Antibody edits against the PH domain of GTP exchange factor for ARFs 1

The target was the PH domain of GTP exchange factor for ARFs 1 from Caenorhabditis elegans. The site was a surface of strands and adjoining loops, where hydrophobic side chains lay among charged ones and exposed backbone. The binder was an antibody Fv, made of a VH and a VL chain. Every structure and outcome described here was computed, and none was confirmed by experiment.

The target sequence was: HAEREGWLFKQSSNPLFSGALSWKKRWFVLSENCLYYFDQMTDKEPKGIITLANVGIRKVEAPSRPFMFEIFSLSDGQIKACKTEQDGRLVEGRHSIYKICAVNDEDMRSWINAISR

The starting design was: VH: DVQLQESGPSLVKPSQTLSLTCSVTGDSVTSDIWSWIRKFPGNRLEYMGFVFLSVYAHYNPSLKSRISITRDTSKNQYYLDLNSVTTEDTATYYCANHSSGYWGQGTLVTVSA VL: DIVLTQSPATLSVTPGNSVSLSCRASQSISKNLHWYQQKSHESPRLLIKYATELQSGIPSRFSGSGSGTDFTLSINSVETEDFGMYFCQQAHGWYRTFGGGTKLEIK

In silico complex, binder last:
Amino acid sequence: HAEREGWLFKQSSNPLFSGALSWKKRWFVLSENCLYYFDQMTDKEPKGIITLANVGIRKVEAPSRPFMFEIFSLSDGQIKACKTEQDGRLVEGRHSIYKICAVNDEDMRSWINAISR
Amino acid sequence: DVQLQESGPSLVKPSQTLSLTCSVTGDSVTSDIWSWIRKFPGNRLEYMGFVFLSVYAHYNPSLKSRISITRDTSKNQYYLDLNSVTTEDTATYYCANHSSGYWGQGTLVTVSA
Amino acid sequence: DIVLTQSPATLSVTPGNSVSLSCRASQSISKNLHWYQQKSHESPRLLIKYATELQSGIPSRFSGSGSGTDFTLSINSVETEDFGMYFCQQAHGWYRTFGGGTKLEIK
């Protein structure tokens, strides 16, 4: 049973040809101190899993994208996470920060509150 | 050098919980995938489940209601609990590490009255 | 559920000859297939990972090929130590399953 679920935009770890990072629409599910994200709501397997142990969450003001928040490591290390590559290989995530945009301000605040618990 | 060693009872009565320990040396159970696999009489292998990054466990759907895989990072061990066993759970149980491809030596568990 | 079908179930070979073992997946698994060898009274040993990558310490007479749904383990010039069971395992995404195995035995 999910504690919260919905569409969010997550900044991609793969740079575009220009070197800029893109944003991907993912279906997010918060459950059992983990944040799961899927390419499609109907997918049986997640695209990735972010563990919420030893993480902080904060809203971020950015001129280019509204309703942004970050999940960041409370240590100097990487956030414990895993994901599938496009070829289906399961690998560890290597980010210390995940940047996520909600669809509106109320949605952002609700997600921040849900993850903070 | 990653080494894995299973330990636990060799005989369990029906309806009891089968509990096994995998002791790991040479790597940390907090990284990588750490699995439980069993081999039935007749050479059929069944992947039971795994723990990943010591925080996420994934189970074979056929076992989901009865299985738990947990870990103790201070002892560098991970565990299998299989509830409500029947004679059909008689098998050799292995722990295994995905990256190294190493398995433990296996432990035969017989479920019998 | 991804089903792996291994064939043949038993393969008899004279040492010195070469053999190929087949593993077929019910859906595409890219190159996410591993090959294991298990001899009598031993634990399985990883031979090939990701369809083609020879594991350290495994003799070069072993090789793997394939992608998608059809995979082959090849053994060039079989030696007496190679007899035993061979299993394929898929590792596509979060699920893991095994094939039914191929027994390699002396002819």

Numbering is sequential along each chain, and binder residues are marked VH or VL. In the starting model, VH CDR2 lay against target Tyr36, Ile49, Thr51, Lys80 and Cys82. Residues from all three VL loops met the target stretch from Asp87 to Leu90, and VL CDR3 also reached target Glu45 and Pro46. At each step a script edited the best design so far, the incumbent, and the variant was compared with it.

The first step, VL p.Arg96Tyr in CDR3, was predicted to be neutral. The arginine had only grazed target Leu90, and the tyrosine did the same. With so little contact, the choice between a charge and an aromatic ring apparently mattered little. The starting design remained the incumbent.

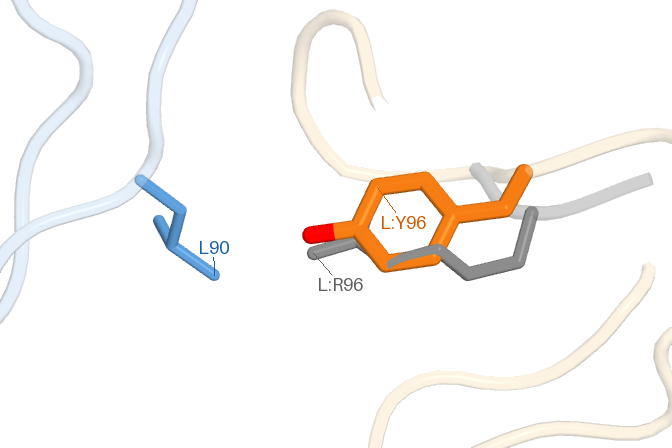
VL p.Arg96Tyr is shown beside target Leu90, with the old side chain in gray, the new one in orange and the target in blue. In every panel, a dashed line is a polar contact in that particular model; the text counts only contacts that most of the models share.

Next came VH p.Leu53Val in CDR2, which came out level in the prediction and was not kept. Leucine had rested against target Lys80, and the shorter, branched valine touched both Lys80 and Thr51. An extra neighbour did not in itself make a better design.

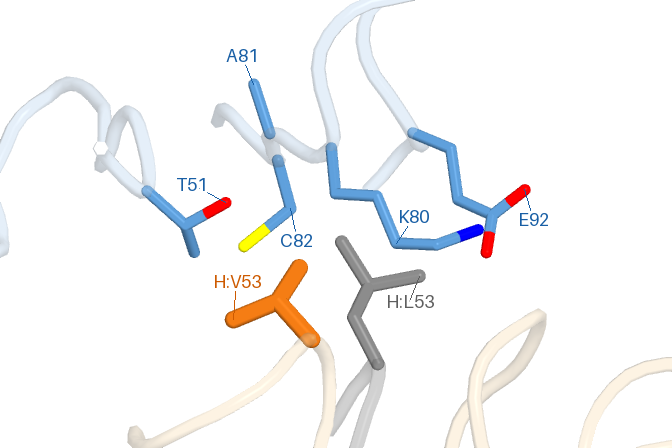
VH p.Leu53Val is shown with target Thr51, Lys80, Ala81, Cys82 and Glu92.

Pairing VH p.Thr30Lys in CDR1 with VH p.Leu53Met was expected to leave affinity unchanged. At VH position 30, threonine had brushed target Lys80, whereas lysine found no lasting partner. VH Met53 lay against that same target lysine much as leucine had, which suggested that several aliphatic shapes could suit its hydrocarbon stem. Neither edit was retained.

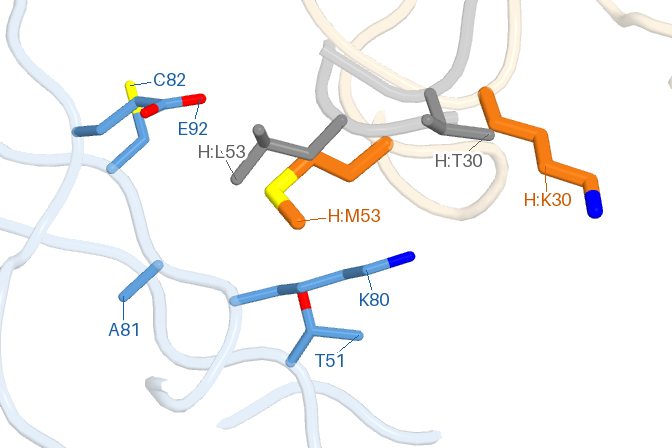
VH p.Leu53Met and VH p.Thr30Lys are shown with target Thr51, Lys80, Ala81, Cys82 and Glu92.

VL p.Tyr50Glu, in CDR2, was predicted to be neutral, so the incumbent stood. The tyrosine had leaned on target Arg89. Glutamate might have paired with that positive charge, but it hardly reached it in the model. Elsewhere, VH Phe50 gained contact with target Leu90, which may have offset the lost packing.

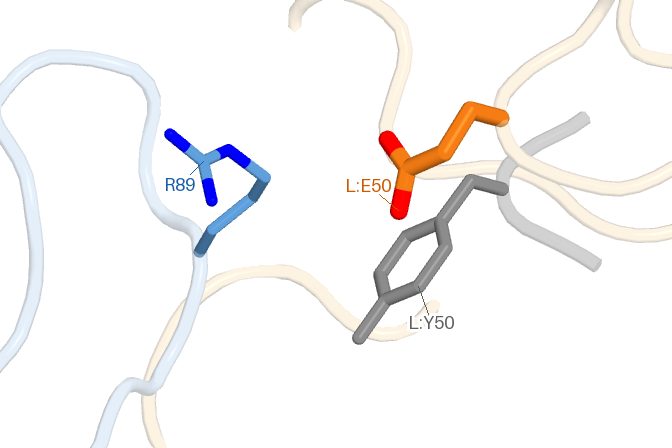
VL p.Tyr50Glu is shown beside target Arg89.

The edit VL p.Gly93Tyr, in CDR3, was predicted to impair binding severely and was discarded. The glycine had formed a hydrogen bond between its backbone and that of target Gly88. The variant could not be placed reliably, so its contacts were unknown. Glycine permits close approach and backbone angles that other residues resist, and a bulky ring plausibly interfered with one or both.

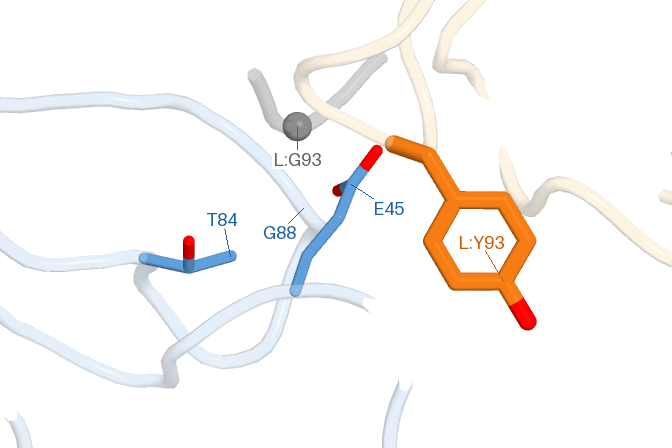
VL p.Gly93Tyr is shown with target Glu45, Thr84 and Gly88.

A variant carrying VH p.Ile33Met in CDR1 and VL p.Trp94Met in CDR3 came out behind in the prediction and was dropped. VH position 33 touched target Leu90 with either side chain. VL Trp94 had spread across target Glu45, Pro46, Ile49, Cys82, Thr84 and Leu90, with a hydrogen bond to the Pro46 backbone. Methionine still met Pro46, Ile49 and Leu90, but lost that bond and the packing against Cys82 and Thr84. New backbone hydrogen bonds linked VL Met94 and VL Tyr95 to target Glu45, evidently without making up the difference. Loss of the broad indole ring was the likelier cause, although the edits were not separated.

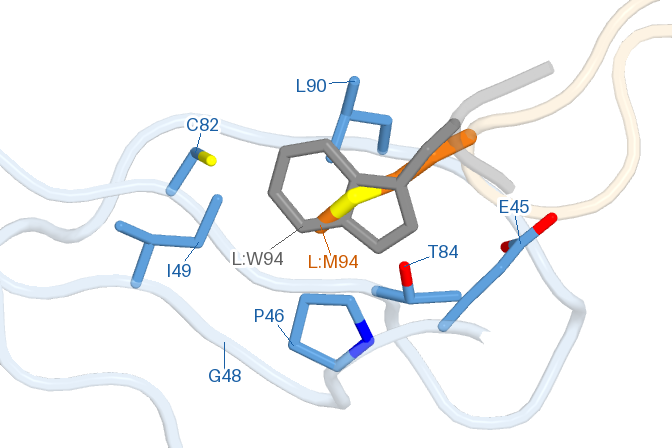
VL p.Trp94Met is shown with target Glu45, Pro46, Gly48, Ile49, Cys82, Thr84 and Leu90.

Together, VL p.Asn32Gln in CDR1 and VL p.His92Asn in CDR3 were predicted to be strongly deleterious. VL Asn32 had hydrogen-bonded to the backbone of target Asp87, while VL His92 only skimmed target Asp87 and Gly88. No trustworthy arrangement emerged for the variant. Glutamine carries the same amide one carbon farther out, which may have spoiled a closely spaced bond, but either edit could have contributed. The incumbent was unchanged.

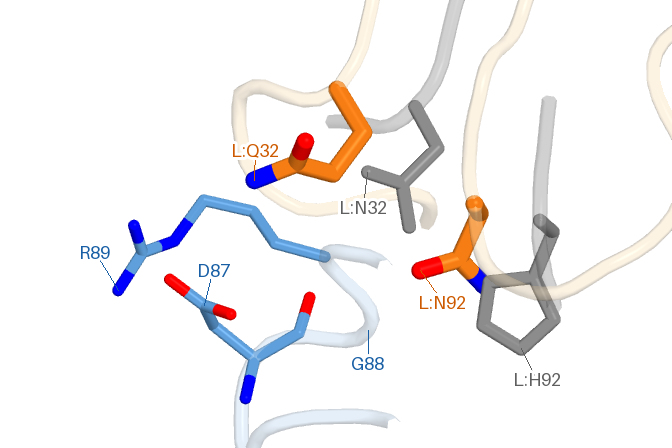
VL p.Asn32Gln and VL p.His92Asn are shown with target Asp87, Gly88 and Arg89.

The following step joined VH p.Tyr56Phe in CDR2 to VL p.Asn32Glu, and was expected to reduce affinity greatly. VH Tyr56 had sat against target Tyr36 and Ile49, and the new complex was too uncertain to read. Glutamate at VL position 32 would both lengthen a hydrogen-bonding side chain and bring a negative charge near target Asp87. Two large setbacks now shared the loss of VL Asn32, which implicated it without isolating it. Both edits were set aside.

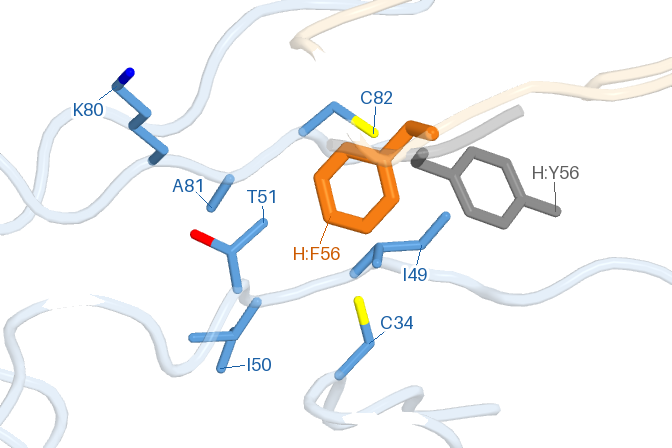
VH p.Tyr56Phe is shown with target Cys34, Ile49, Ile50, Thr51, Lys80, Ala81 and Cys82.

The edit VL p.Tyr95Lys, in CDR3, was predicted to improve binding. Tyrosine had made only glancing contact with target Glu45, whereas lysine settled against it. A flexible, positive side chain is a natural partner for glutamate, so charge complementarity was a reasonable explanation. Elsewhere, VH Phe52 gained contact with target Leu90, and VH Leu53 with target Cys82. This variant became the incumbent.

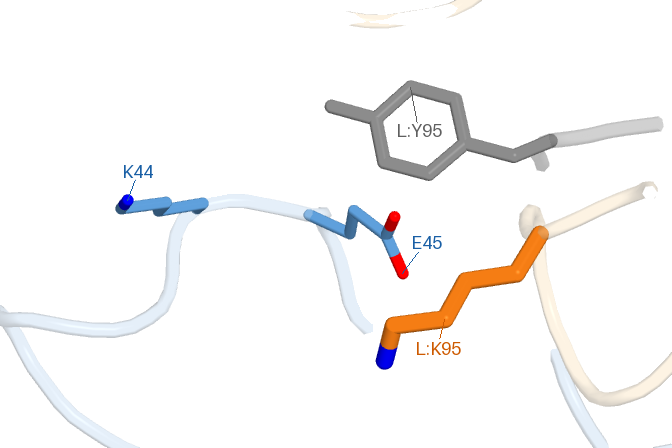
VL p.Tyr95Lys is shown with target Lys44 and Glu45.

On that background, VH p.Tyr56Phe with VL p.Gln55Glu in CDR2 came out even in the prediction. VH Tyr56 had touched target Tyr36, Pro46 and Ile49, and phenylalanine kept only Ile49. VL position 55 had no persistent contact before or after. A backbone hydrogen bond from VH Thr30 to target Lys80 also disappeared, as did the contact of VH Leu53 with target Cys82. The contacts did not explain why these losses cost so little. Neither edit was carried forward.

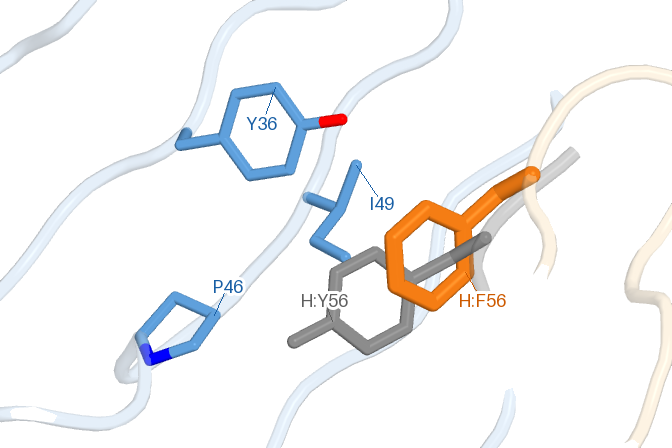
VH p.Tyr56Phe is shown with target Tyr36, Pro46 and Ile49.

With VL p.Gly93Glu, the design fell far behind in the prediction, and the incumbent stayed. Where glycine had bonded to the backbone of target Gly88, the variant had no dependable placement. An acidic side chain had now fared as poorly as an aromatic one, pointing to limited room or backbone geometry as the shared problem.

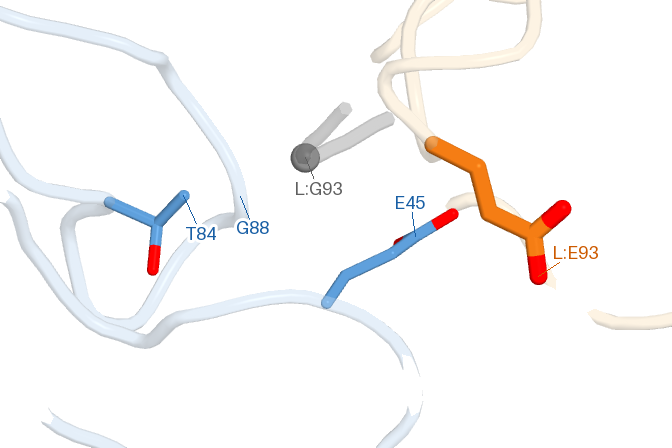
VL p.Gly93Glu is shown laid onto the earlier design's pose, with target Glu45, Thr84 and Gly88.

Combining VL p.Tyr50Glu with VL p.Gly93Ser was predicted to be highly deleterious, and the pair was rejected. The original residues had engaged target Arg89 and Gly88, respectively, but the variant's contacts could not be assigned with confidence. Because VL p.Tyr50Glu alone had been neutral in the starting design, suspicion fell on the serine. Even a small side chain seemed to be too much at VL position 93.

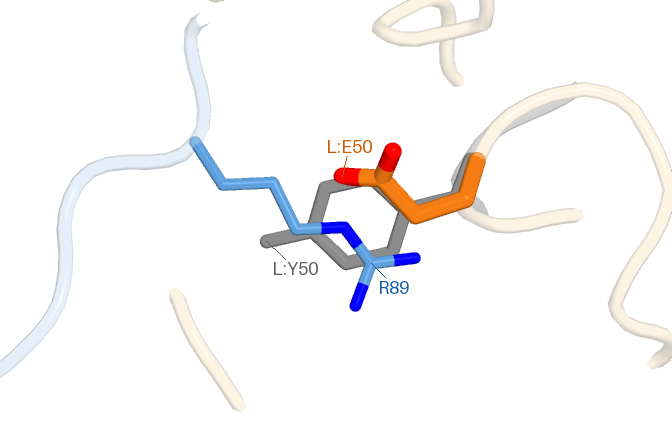
VL p.Tyr50Glu is shown laid onto the earlier design's pose, beside target Arg89.

VL p.His92Lys was expected to have no real effect on affinity and was not adopted. Histidine had lightly touched target Asp87 and Gly88, and lysine brushed only Gly88. It formed no salt bridge with target Asp87, so placing a positive charge near an acid did not guarantee a pairing.

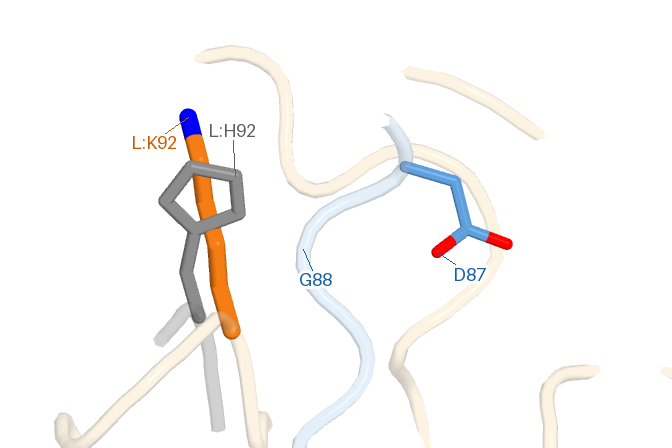
VL p.His92Lys is shown with target Asp87 and Gly88.

For VL p.Tyr50Phe together with VL p.Ala91Gly in CDR3, the prediction was neutral. Phenylalanine lay against target Arg89 as tyrosine had, suggesting that the hydroxyl was dispensable. VL position 91 stayed at the fringe of target Gly88 with or without its methyl group. VH Thr30 lost its backbone bond to target Lys80, and VH Leu53 its contact with target Cys82, at no evident cost. The incumbent held.

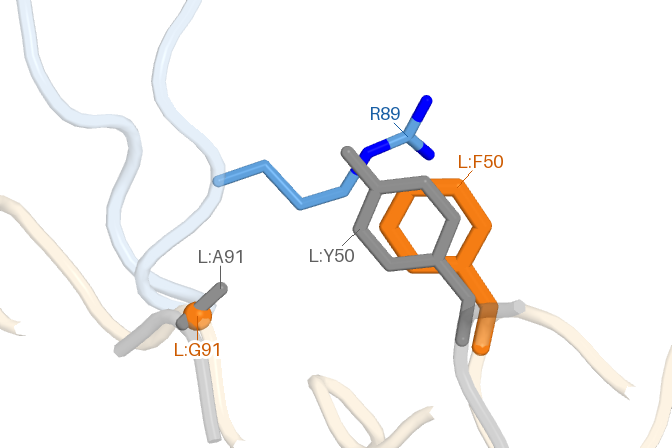
VL p.Tyr50Phe and VL p.Ala91Gly are shown with target Arg89.

The next step joined VH p.Tyr56Phe to VL p.Ser30Tyr in CDR1, and was expected to enhance affinity. VL Ser30 had touched target Asp87, and the longer tyrosine kept that contact while adding a hydrogen bond to the backbone of target Gln86. VH Phe56 left target Tyr36 and Pro46, kept Ile49, and gained Thr51, Lys80, Ala81 and Cys82, whose nonpolar portions could suit a ring without a hydroxyl.

The neighbouring contacts shifted too. VH Leu53 traded its packing against target Lys80 and Ala81 for a backbone hydrogen bond to Lys80. VH Val55 came to rest on that lysine, and VH Thr30 lost its bond to it. Since the phenylalanine had brought no gain in earlier pairings, VL Tyr30 may have made the difference, but neither edit was tested alone and they may have cooperated. Both entered the new incumbent.

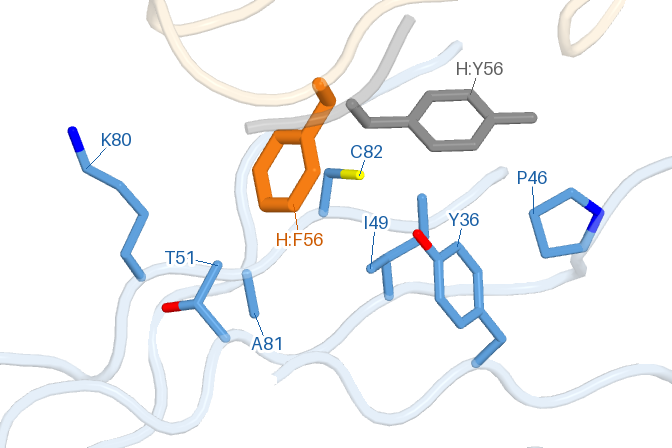
VH p.Tyr56Phe is shown with target Tyr36, Pro46, Ile49, Thr51, Lys80, Ala81 and Cys82.

The reversion VL p.Lys95Tyr was predicted to impair binding. In the incumbent, VL Lys95 both lay against target Glu45 and formed a salt bridge with it. Tyrosine preserved the packing but offered an uncharged hydrogen bond instead. Meanwhile VH Phe52 moved from target Leu90 and Val91 to Glu92, VH Ile33 met target Leu90, and VH Leu53 went from bonding with target Lys80 back to resting on it. Lysine had now beaten tyrosine in two backgrounds, strengthening the case for charge pairing, and it was kept.

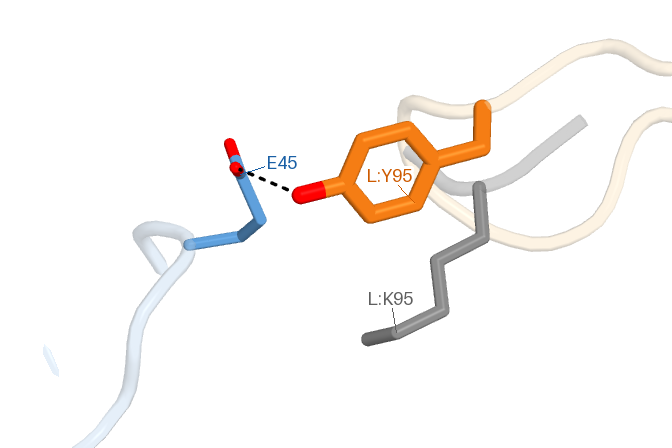
VL p.Lys95Tyr is shown beside target Glu45.

Tried on this incumbent, VL p.His92Lys came out level in the prediction and was not retained. As before, faint contact with target Asp87 and Gly88 narrowed to Gly88 alone. VL Glu53 gained a salt bridge with target Arg89, while VH His58 lost a hydrogen bond to target Glu45 and VL Trp94 lost contact with target Thr84. These changes may have cancelled out.

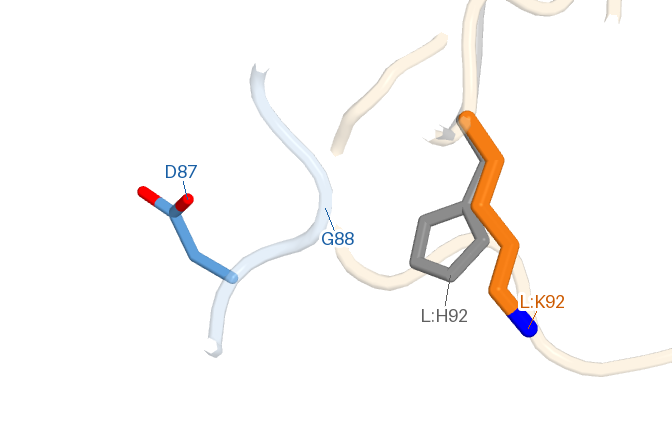
VL p.His92Lys is shown beside target Asp87 and Gly88.

The best design overall carried VH p.Tyr56Phe, VL p.Ser30Tyr and VL p.Tyr95Lys. It came out far ahead of the start in the prediction, with moderate confidence in its modelled interface.

Its sequence was: VH: DVQLQESGPSLVKPSQTLSLTCSVTGDSVTSDIWSWIRKFPGNRLEYMGFVFLSVFAHYNPSLKSRISITRDTSKNQYYLDLNSVTTEDTATYYCANHSSGYWGQGTLVTVSA VL: DIVLTQSPATLSVTPGNSVSLSCRASQSIYKNLHWYQQKSHESPRLLIKYATELQSGIPSRFSGSGSGTDFTLSINSVETEDFGMYFCQQAHGWKRTFGGGTKLEIK

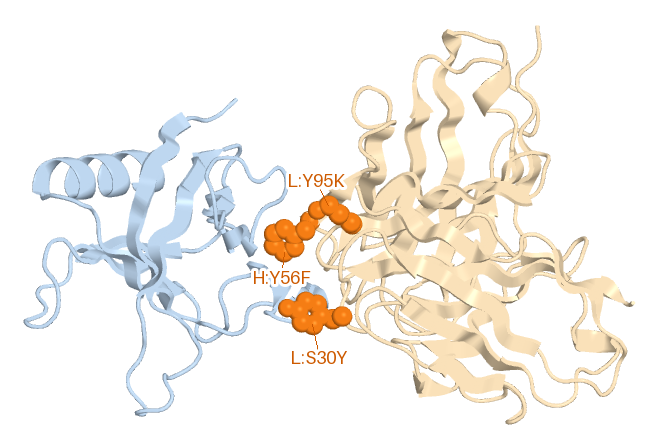
The whole final complex is shown with the target in pale blue, the binder in pale orange and the side chains that differ from the start as orange spheres.

Against this target, the predictions favored a binder built around VL CDR3. That meant glycine at VL position 93 against the backbone of target Gly88, a broad tryptophan at VL position 94 spanning target Pro46, Ile49, Cys82 and Leu90, and a positive lysine at VL position 95 for target Glu45. They also favored keeping the short amide of VL Asn32 at the backbone of target Asp87, although the evidence for it and for the tryptophan came from paired edits. VL Tyr30, reaching the backbone of target Gln86, and VH Phe56, on the patch around target Ile49 and Cys82, were favored as a pair.

There was more freedom at VH position 53, which accepted several aliphatic side chains, and at VL positions 50, 92 and 96, where the single edits tried were neutral. The changes to avoid, on these predictions, were adding a side chain at VL position 93, lengthening or acidifying VL Asn32, giving up the ring of VL Trp94, and removing the positive charge that faced target Glu45.